Redesigning a minibinder against a Deinococcus ruber phosphoglycerate mutase

The target was a phosphoglycerate mutase from Deinococcus ruber, possibly a single domain of it. The site centred on a target strand, flanked by helices and loops, against which a 63-residue minibinder laid one of its own strands.

Target sequence: MAALLANIHISRIISSTEVKAIETGEIIANKLSLLLIQRDGLQEHERTNLGVLSPSDFQLGMGLMFSRPSQHVFGDESADDARVRFETSLNSLMESSQEDELVVSHGTVMSLLIAHKNKLDARQLWETISMPDHFVLQWPSFKIISHMSPTSLG

Starting binder: MTLEELYEALRSLPREEQERLAELLGDTQIFVRRKDDGVFVPIGRAYFDEDGEFVVSPSARRR

Predicted starting complex, target first:
């Protein structure tokens, strides 16, 4: 892990088009004196048609989405559609960029992509991705090549 | 810079921005994209500890 990340040179910050992602990117970009650029396709699983849900209704809907990934059963797109959209945007970024970048995106789409490429349970990964370990992913396969354990906390 | 140097830069944010970033990282996922090998590393969490100190870490800490 440390050797793979010993030297990064972030030249700009890329955010999804969601307001919270833009704001997160702005805080970091201003601190590092870097440009913030928004990229379409990096947004979270589209759920704007659902309005405000109770925590229990949200969890039930997410369960349906993960269990029926090819069906439009929750939100504005299926899990598969969100995953493919997200992967397409990441591949375009990787192919077009000549510099290291810090990317601000979202947990559901990241979990869907990683789980798909690594044959993991997407629901289980989604429940832990914002809390646990660093994942180091290879492109274009998105295979996990390293997993930093909690015991390496500084 | 290293990943730890990035964390140190974030720890030096004004308190107001630390507070906002801690809130935002509950709803967003950050990762570093490296041009040469396409490595992605999600940055875990930001929060304030029991002493009121701003912590940014890869965190696997369960609440």
């Amino acid at each position: 892990m440390a050797a793979l990340l010993a030297n990064i040179h972030i030249s700009r910050i890329i955010s999804s088009t969601e307001v919270k992602a833009i704001e997160t990117g702005e805080i970091i970009a201003n601190k590092l004196s870097l440009l913030l650029i928004q990229r379409d396709g990096l947004q979270e699983h589209e759920r704007t048609n659902l309005g405000v849900l109770s925590p229990s209704d949200f969890q039930l809907g997410m369960g349906l989405m993960f269990s029926r990934p090819s069906q439009h059963v929750f939100g504005d797109e299926s899990a598969d559609d969100a995953r493919v959209r997200f992967e397409t945007s990441l591949n375009s970024l990787m192919e077009s960029s000549q510099e290291d970048e810090l990317v601000v995106s979202h947990g559901t789409v990241m979990s869907l992509l990683i789980a798909h490429k690594n044959k993991l349970d997407a629901r289980q990964l989604w429940e832990t991705i914002s809390m646990p370990d660093h994942f180091v992913l290879q492109w274009p396969s998105f295979k996990i090549i390293s997993h930093m354990s909690p015991t390496s906390l500084g | 810079m290293t990943l730890e140097e990035l964390y140190e830069a974030l720890r030096s944010l004004p308190r107001e921005e630390q507070e906002r970033l801690a809130e935002l990282l509950g709803d967003t996922q950050i990762f570093v994209r490296r041009k040469d090998d396409g490595v992605f590393v999600p940055i875990g969490r930001a929060y304030f500890d029991e002493d009121g100190e701003f912590v940014v870490s890869p965190s696997a800490r369960r609440r």

All structures and changes in binding described here came from computer prediction, not measurement. Each round edited the template, meaning the best design so far. Edited positions are always the binder's, and the residues they contacted are the target's.

Round 1. The first edit put methionine in place of Gln29, which opened the binder's first strand, made a backbone hydrogen bond with target Ser105 and lay against His106. Predicted binding was stronger, and this design became the template. Met29 kept both interactions and also reached target Gly107 and Met110. A flexible, nonpolar side chain probably suited that patch better than an amide.

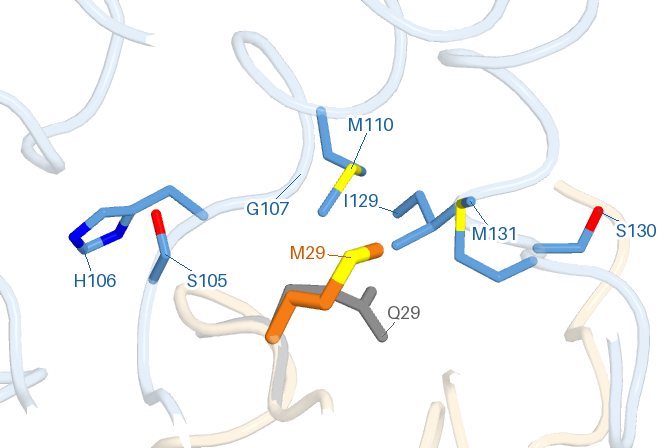
Methionine (orange) in place of binder Gln29 (gray), with target residues in blue, including Ser105, His106, Gly107 and Met110. These views use one predicted model apiece and draw its polar contacts as dashes; some don't hold up in repeat predictions, and the text doesn't count them.

Round 2. Leucine went in place of Tyr7, a first-helix residue with no consistent target contact. Predicted affinity was essentially unchanged, so the template stayed. Leucine found no steady partner either, which likely explains the indifference.

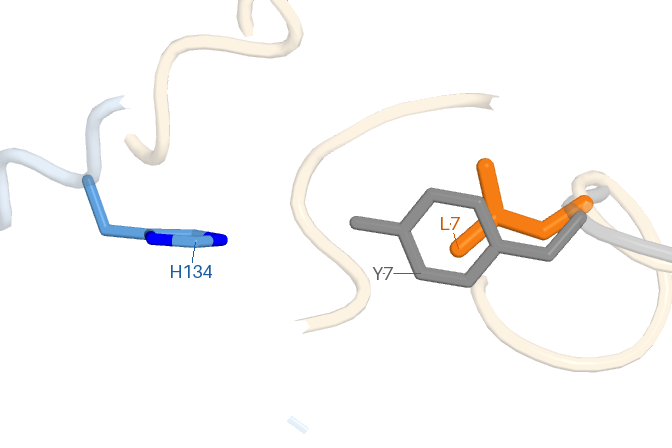
Leucine in place of binder Tyr7, with target His134.

Round 3. Next came tryptophan in place of Val41, a loop residue that rested on target Phe135 and paired with its backbone. The variant ranked about level and was set aside. Tryptophan preserved those interactions and added target Ile129, but the extra surface apparently bought little.

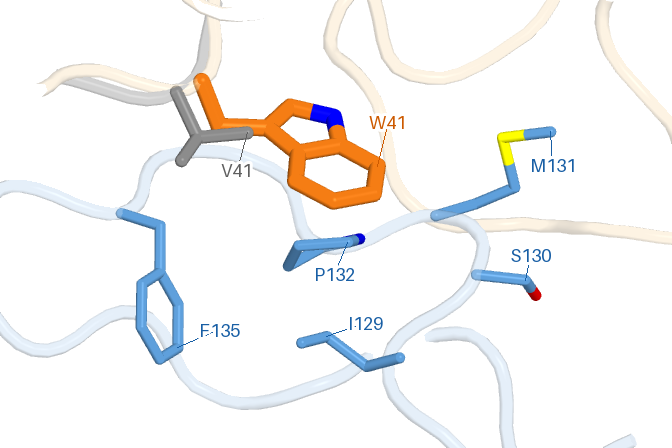
Tryptophan in place of binder Val41, with target Ile129, Pro132 and Phe135.

Round 4. Tyrosine was tried in place of Arg33, on the first strand. The arginine had hydrogen-bonded to the backbones of target Met94, Ser97 and Glu99, touched Met94 and Ser97, and paired through its own backbone with Glu101. Predicted affinity was higher, and the edit was carried forward. Tyr33 gave up the side-chain hydrogen bonds, kept the pairing and settled against target Met94, Glu101 and Trp139. Burying a large ring beside methionine and tryptophan was plausibly worth more than the polar bonds.

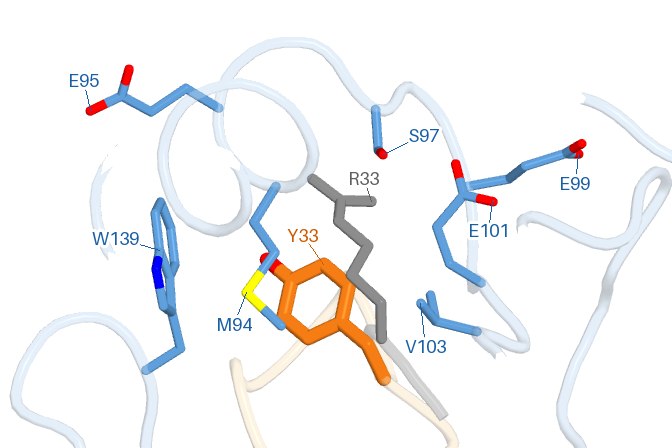
Tyrosine in place of binder Arg33, with target Met94, Glu101 and Trp139.

Round 5. This round put isoleucine in place of Phe31, a first-strand residue that contacted target Leu90, Val103 and Met110 and paired with Val103. Predicted binding barely moved, and the template stood. Isoleucine retained only the pairing and the Met110 contact, suggesting that the ring was dispensable.

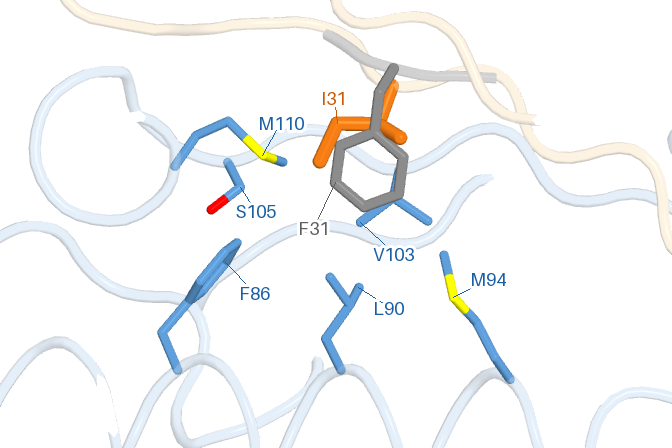
Isoleucine in place of binder Phe31, with target Leu90, Val103 and Met110.

Round 6. Four edits came together: phenylalanine in place of Leu24, histidine in place of Tyr33, asparagine in place of Arg34 and aspartate in place of Gly38. Leu24, on the second helix, had touched target Lys20, Glu23 and Thr24, and Tyr33 had lain against Met94, Glu101 and Trp139. Arg34 only grazed the target, while Gly38 paired with Trp139. Predicted binding was much weaker, and none was kept. Phe24 lost Thr24, His33 packed only against Met94, and binder Arg20 lost its salt bridge to target Glu23. Asn34 hydrogen-bonded to Asp100, and Asp38 stayed paired. The smaller, more polar ring at 33 was a reasonable suspect, though its effect was not isolated.

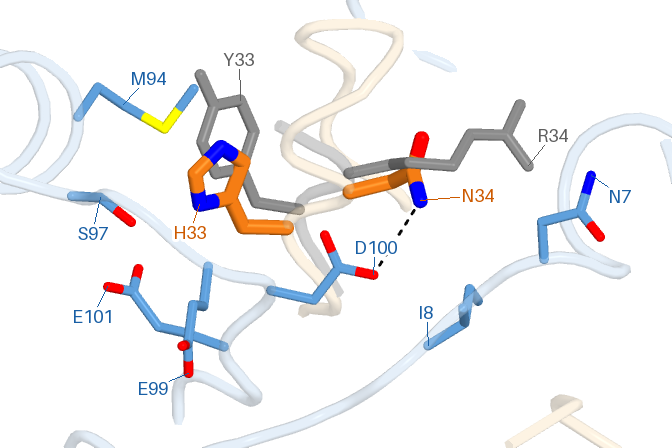
Histidine and asparagine in place of binder Tyr33 and Arg34, with target Met94, Asp100 and Glu101.

Round 7. The edits were alanine in place of Phe31, methionine in place of Phe40, asparagine in place of Arg45 and leucine in place of Pro58. Phe31 had covered target Leu90, Val103 and Met110, and Phe40, on the second strand, Met94, Met110, Leu137 and Phe142. Arg45 touched Ser130, and Pro58 skimmed the loop around Pro132. The design ranked about the same and was not adopted. Ala31 kept only its backbone pairing, Met40 held Leu137 and Phe142, and Asn45 scarcely reached Ser130. Leu58 engaged target His134 and Leu153, perhaps offsetting the losses.

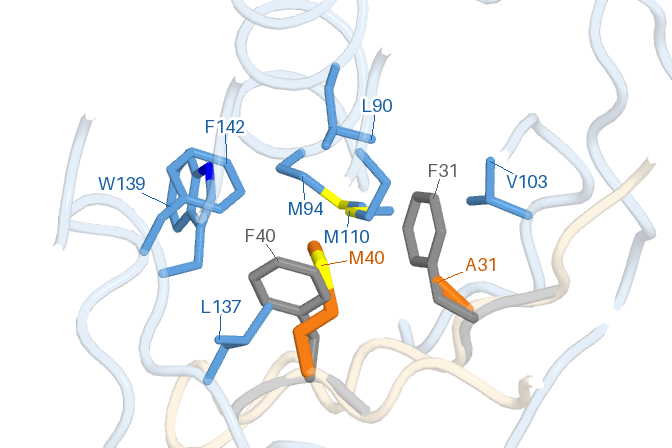
Methionine and alanine in place of binder Phe40 and Phe31, with target Leu90, Met110, Leu137 and Phe142.

Round 8. This set put tyrosine in place of Leu3, methionine in place of Glu4, arginine in place of Lys35 and arginine in place of Ser59. Leu3 had touched target Leu4, Lys35 had bound the Ser97–Asp100 loop, and the other two had little or no contact. Predicted affinity held steady, and so did the template. Tyr3 and Met4 both bonded to the backbone of target Leu4, Arg35 behaved much like lysine, and Arg59 remained peripheral. Why the added contacts brought no gain was unclear.

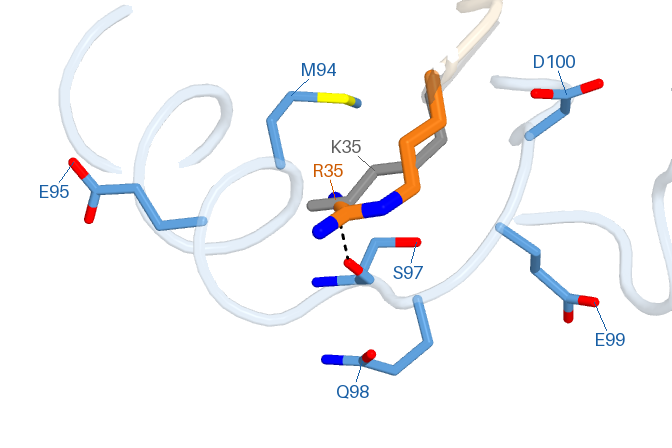
Arginine in place of binder Lys35, with target Ser97, Gln98, Glu99 and Asp100.

Round 9. Glutamine was placed where Arg45, on the third strand, had leaned on target Ser130. With predicted binding about equal, the edit was dropped. Glutamine hardly reached the serine, so that contact probably mattered little.

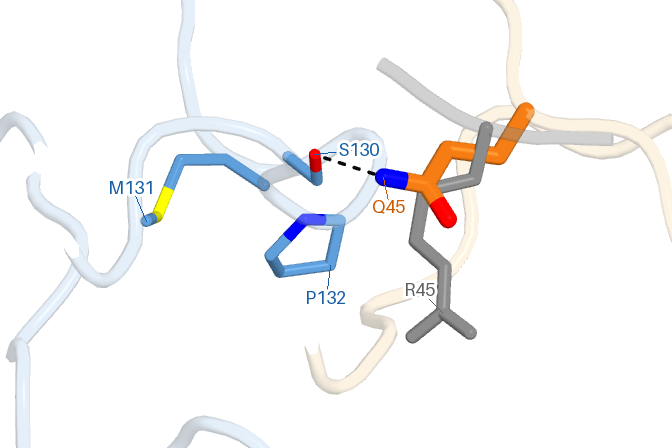
Glutamine in place of binder Arg45, with target Ser130, Met131 and Pro132.

Round 10. The variant carried glycine in place of Glu4, isoleucine in place of Leu6, tyrosine in place of Leu13 and isoleucine in place of Pro58. Leu6 had packed against target Leu32 and Leu102, and Leu13 against Ile27 and Lys31; the other two were largely unengaged. It ranked lower and was discarded. Ile6 and Tyr13 kept their partners, adding target Ile10 and a bond to the Ile27 backbone respectively, while Gly4 and Ile58 stayed marginal. Backbone bonds from binder Met1 to target Ile8 and binder Asp27 to target His106 disappeared. Glycine may have loosened the first helix, but no single edit could be blamed.

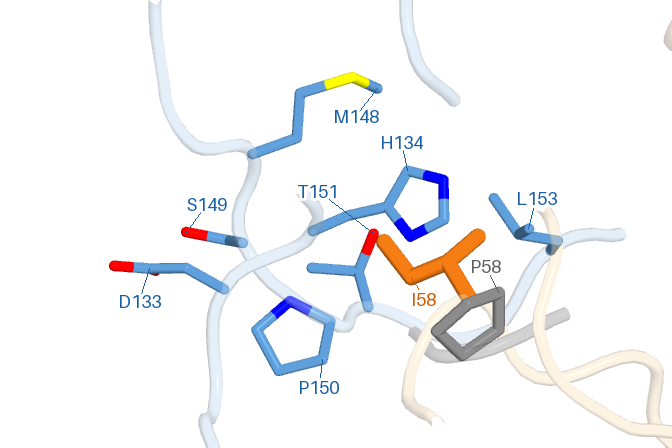
Isoleucine in place of binder Pro58, with target His134 and Met148.

Round 11. Proline went in place of Gly44, a loop residue without a steady target partner. The edit was expected neither to help nor to hurt, and was left out. Proline merely brushed target Met131, presumably too lightly to matter.

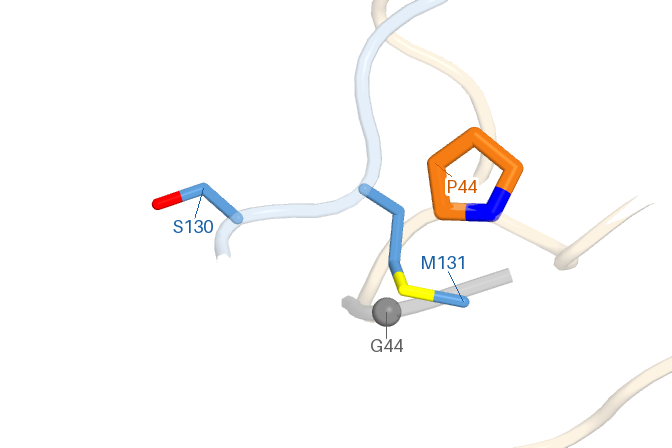
Proline in place of binder Gly44, with target Ser130 and Met131.

Round 12. Valine was tried in place of Glu4, which had no lasting contact from the first helix. The ranking was similar, and the template remained. Valine touched target Leu5 while binder Val41 lost target Val136, possibly an even trade.

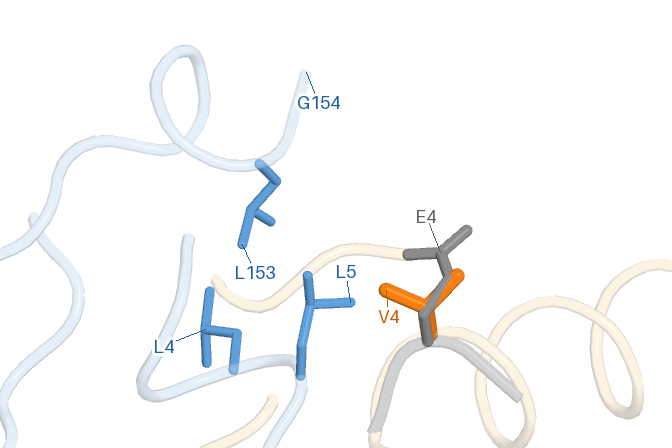
Valine in place of binder Glu4, with target Leu4 and Leu5.

Round 13. Here glutamate went in place of Gly38, whose backbone paired the second strand with target Trp139. Predicted affinity was comparable, and glycine was retained. The pairing survived, consistent with a contact that depended on main chain rather than side chain.

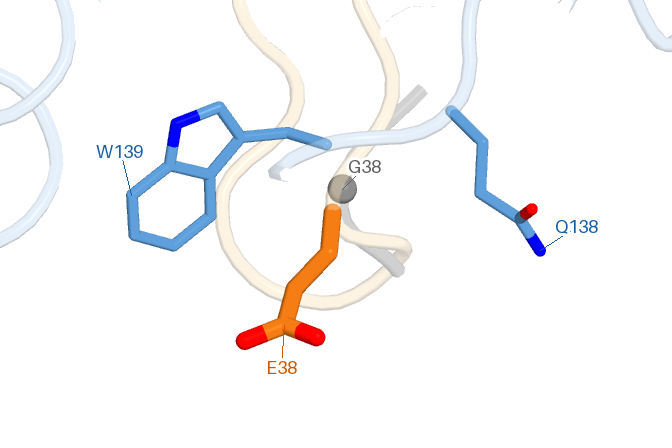
Glutamate in place of binder Gly38, with target Gln138 and Trp139.

Round 14. The edit was tyrosine in place of Pro42, a loop residue resting on target Leu137. Predicted binding was neither stronger nor weaker, leaving the template as it was. Tyrosine lay against target His134 and Phe135 and paired with the latter, apparently exchanging one modest foothold for another.

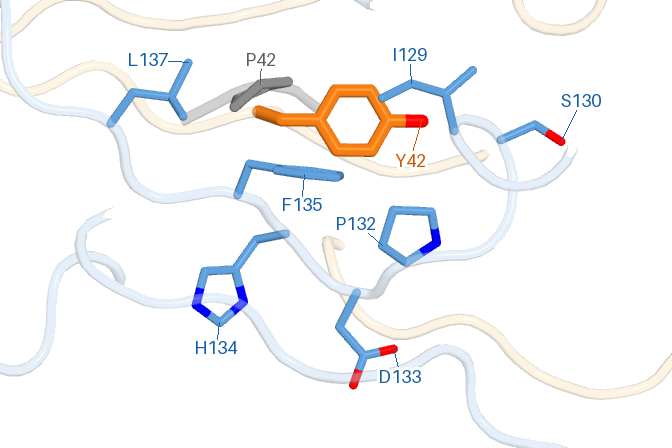
Tyrosine in place of binder Pro42, with target His134, Phe135 and Leu137.

Round 15. This round combined leucine in place of Thr2, isoleucine in place of Phe31, proline in place of Arg34 and tryptophan in place of Val41. Thr2 and Arg34, both in loops, had only skimmed the target. Phe31 had contacted target Leu90, Val103 and Met110, and Val41 by now lay on Val136. Predicted binding was stronger, and all four edits entered the template. Leu2 packed against target Leu5 and Asn7, Pro34 touched and hydrogen-bonded with Trp139, and Trp41 spanned Ala3, Val136 and Met148. Ile31 kept Met110 and its pairing. Binder Leu3 and Glu4 also gained backbone bonds to the target's N-terminus. Ile31 and Trp41 had each been neutral alone, the latter on an earlier template, so the gain may have come from Leu2, Pro34 or the combination.

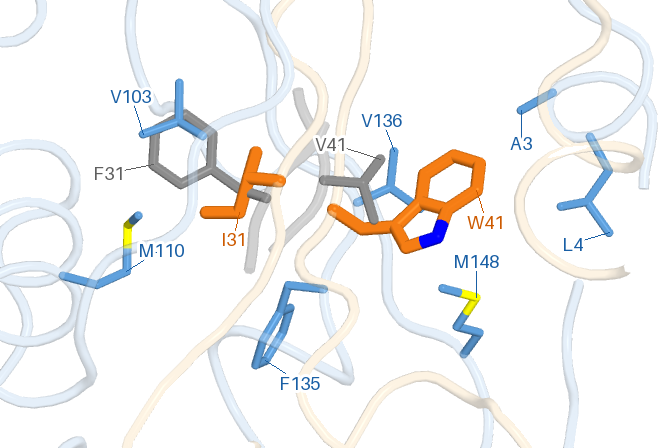
Isoleucine and tryptophan in place of binder Phe31 and Val41, with target Ala3, Val103, Met110, Val136 and Met148.

Round 16. The edits put lysine in place of Leu2, tyrosine in place of Leu13, glutamate in place of Arg20 and leucine in place of Gly38. Leu2 had touched target Leu5 and Asn7, and Leu13 had touched Ile27 and Lys31. Arg20 formed a salt bridge with target Glu23, and Gly38 made backbone bonds with Gln138 and Trp139. Predicted affinity was far lower, and the set was rejected. No reliable binding geometry emerged, so new contacts could not be read. Repulsion between Glu20 and target Glu23, or a charge beside target Leu5, could have contributed.

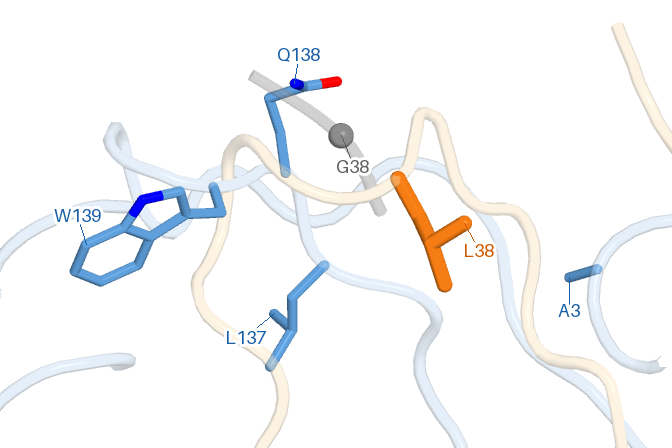
Leucine in place of binder Gly38, with the variant laid onto the earlier design's pose beside target Leu137, Gln138 and Trp139.

The best design came from round 15 and carried Leu2, Met29, Ile31, Tyr33, Pro34 and Trp41. It ranked far higher than the start, with a confidently predicted interface.

Final binder: MLLEELYEALRSLPREEQERLAELLGDTMIIVYPKDDGVFWPIGRAYFDEDGEFVVSPSARRR

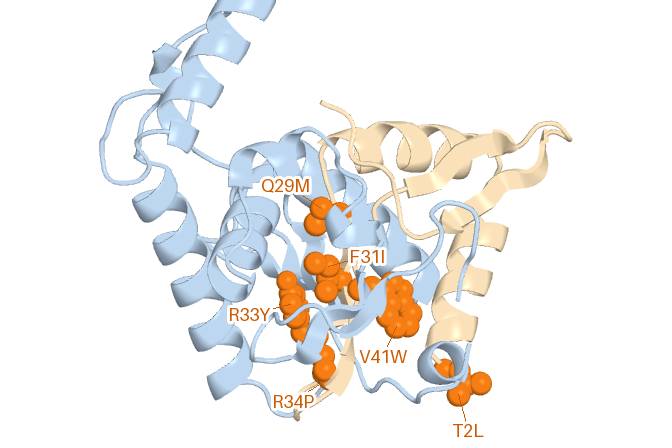
The whole final complex, with the target pale blue, the binder pale orange and side chains differing from the start as orange spheres.

For this target, the predictions favored a binder whose first strand paired with target Glu101–Ser105 and whose second paired with Leu137–Trp139. The clearest preferences were methionine at binder position 29, reaching target Met110, and tyrosine at 33, beside target Met94 and Trp139. Leu2, Pro34 and Trp41 added nonpolar packing around that core, though they were favored only as a set with Ile31. Position 31 did not need a ring, and single edits at 4, 7, 38, 42, 44 and 45 made little difference.

Along the target's Lys20–Lys31 helix, the favored designs kept leucines at binder positions 13 and 24, with Arg20 facing target Glu23 and Asp27 facing target Lys20. The predictions argued for caution over reversing the charge at 20, enlarging those leucines to aromatics, putting histidine at 33, lysine at 2 or glycine in the first helix, although each appeared only alongside other edits.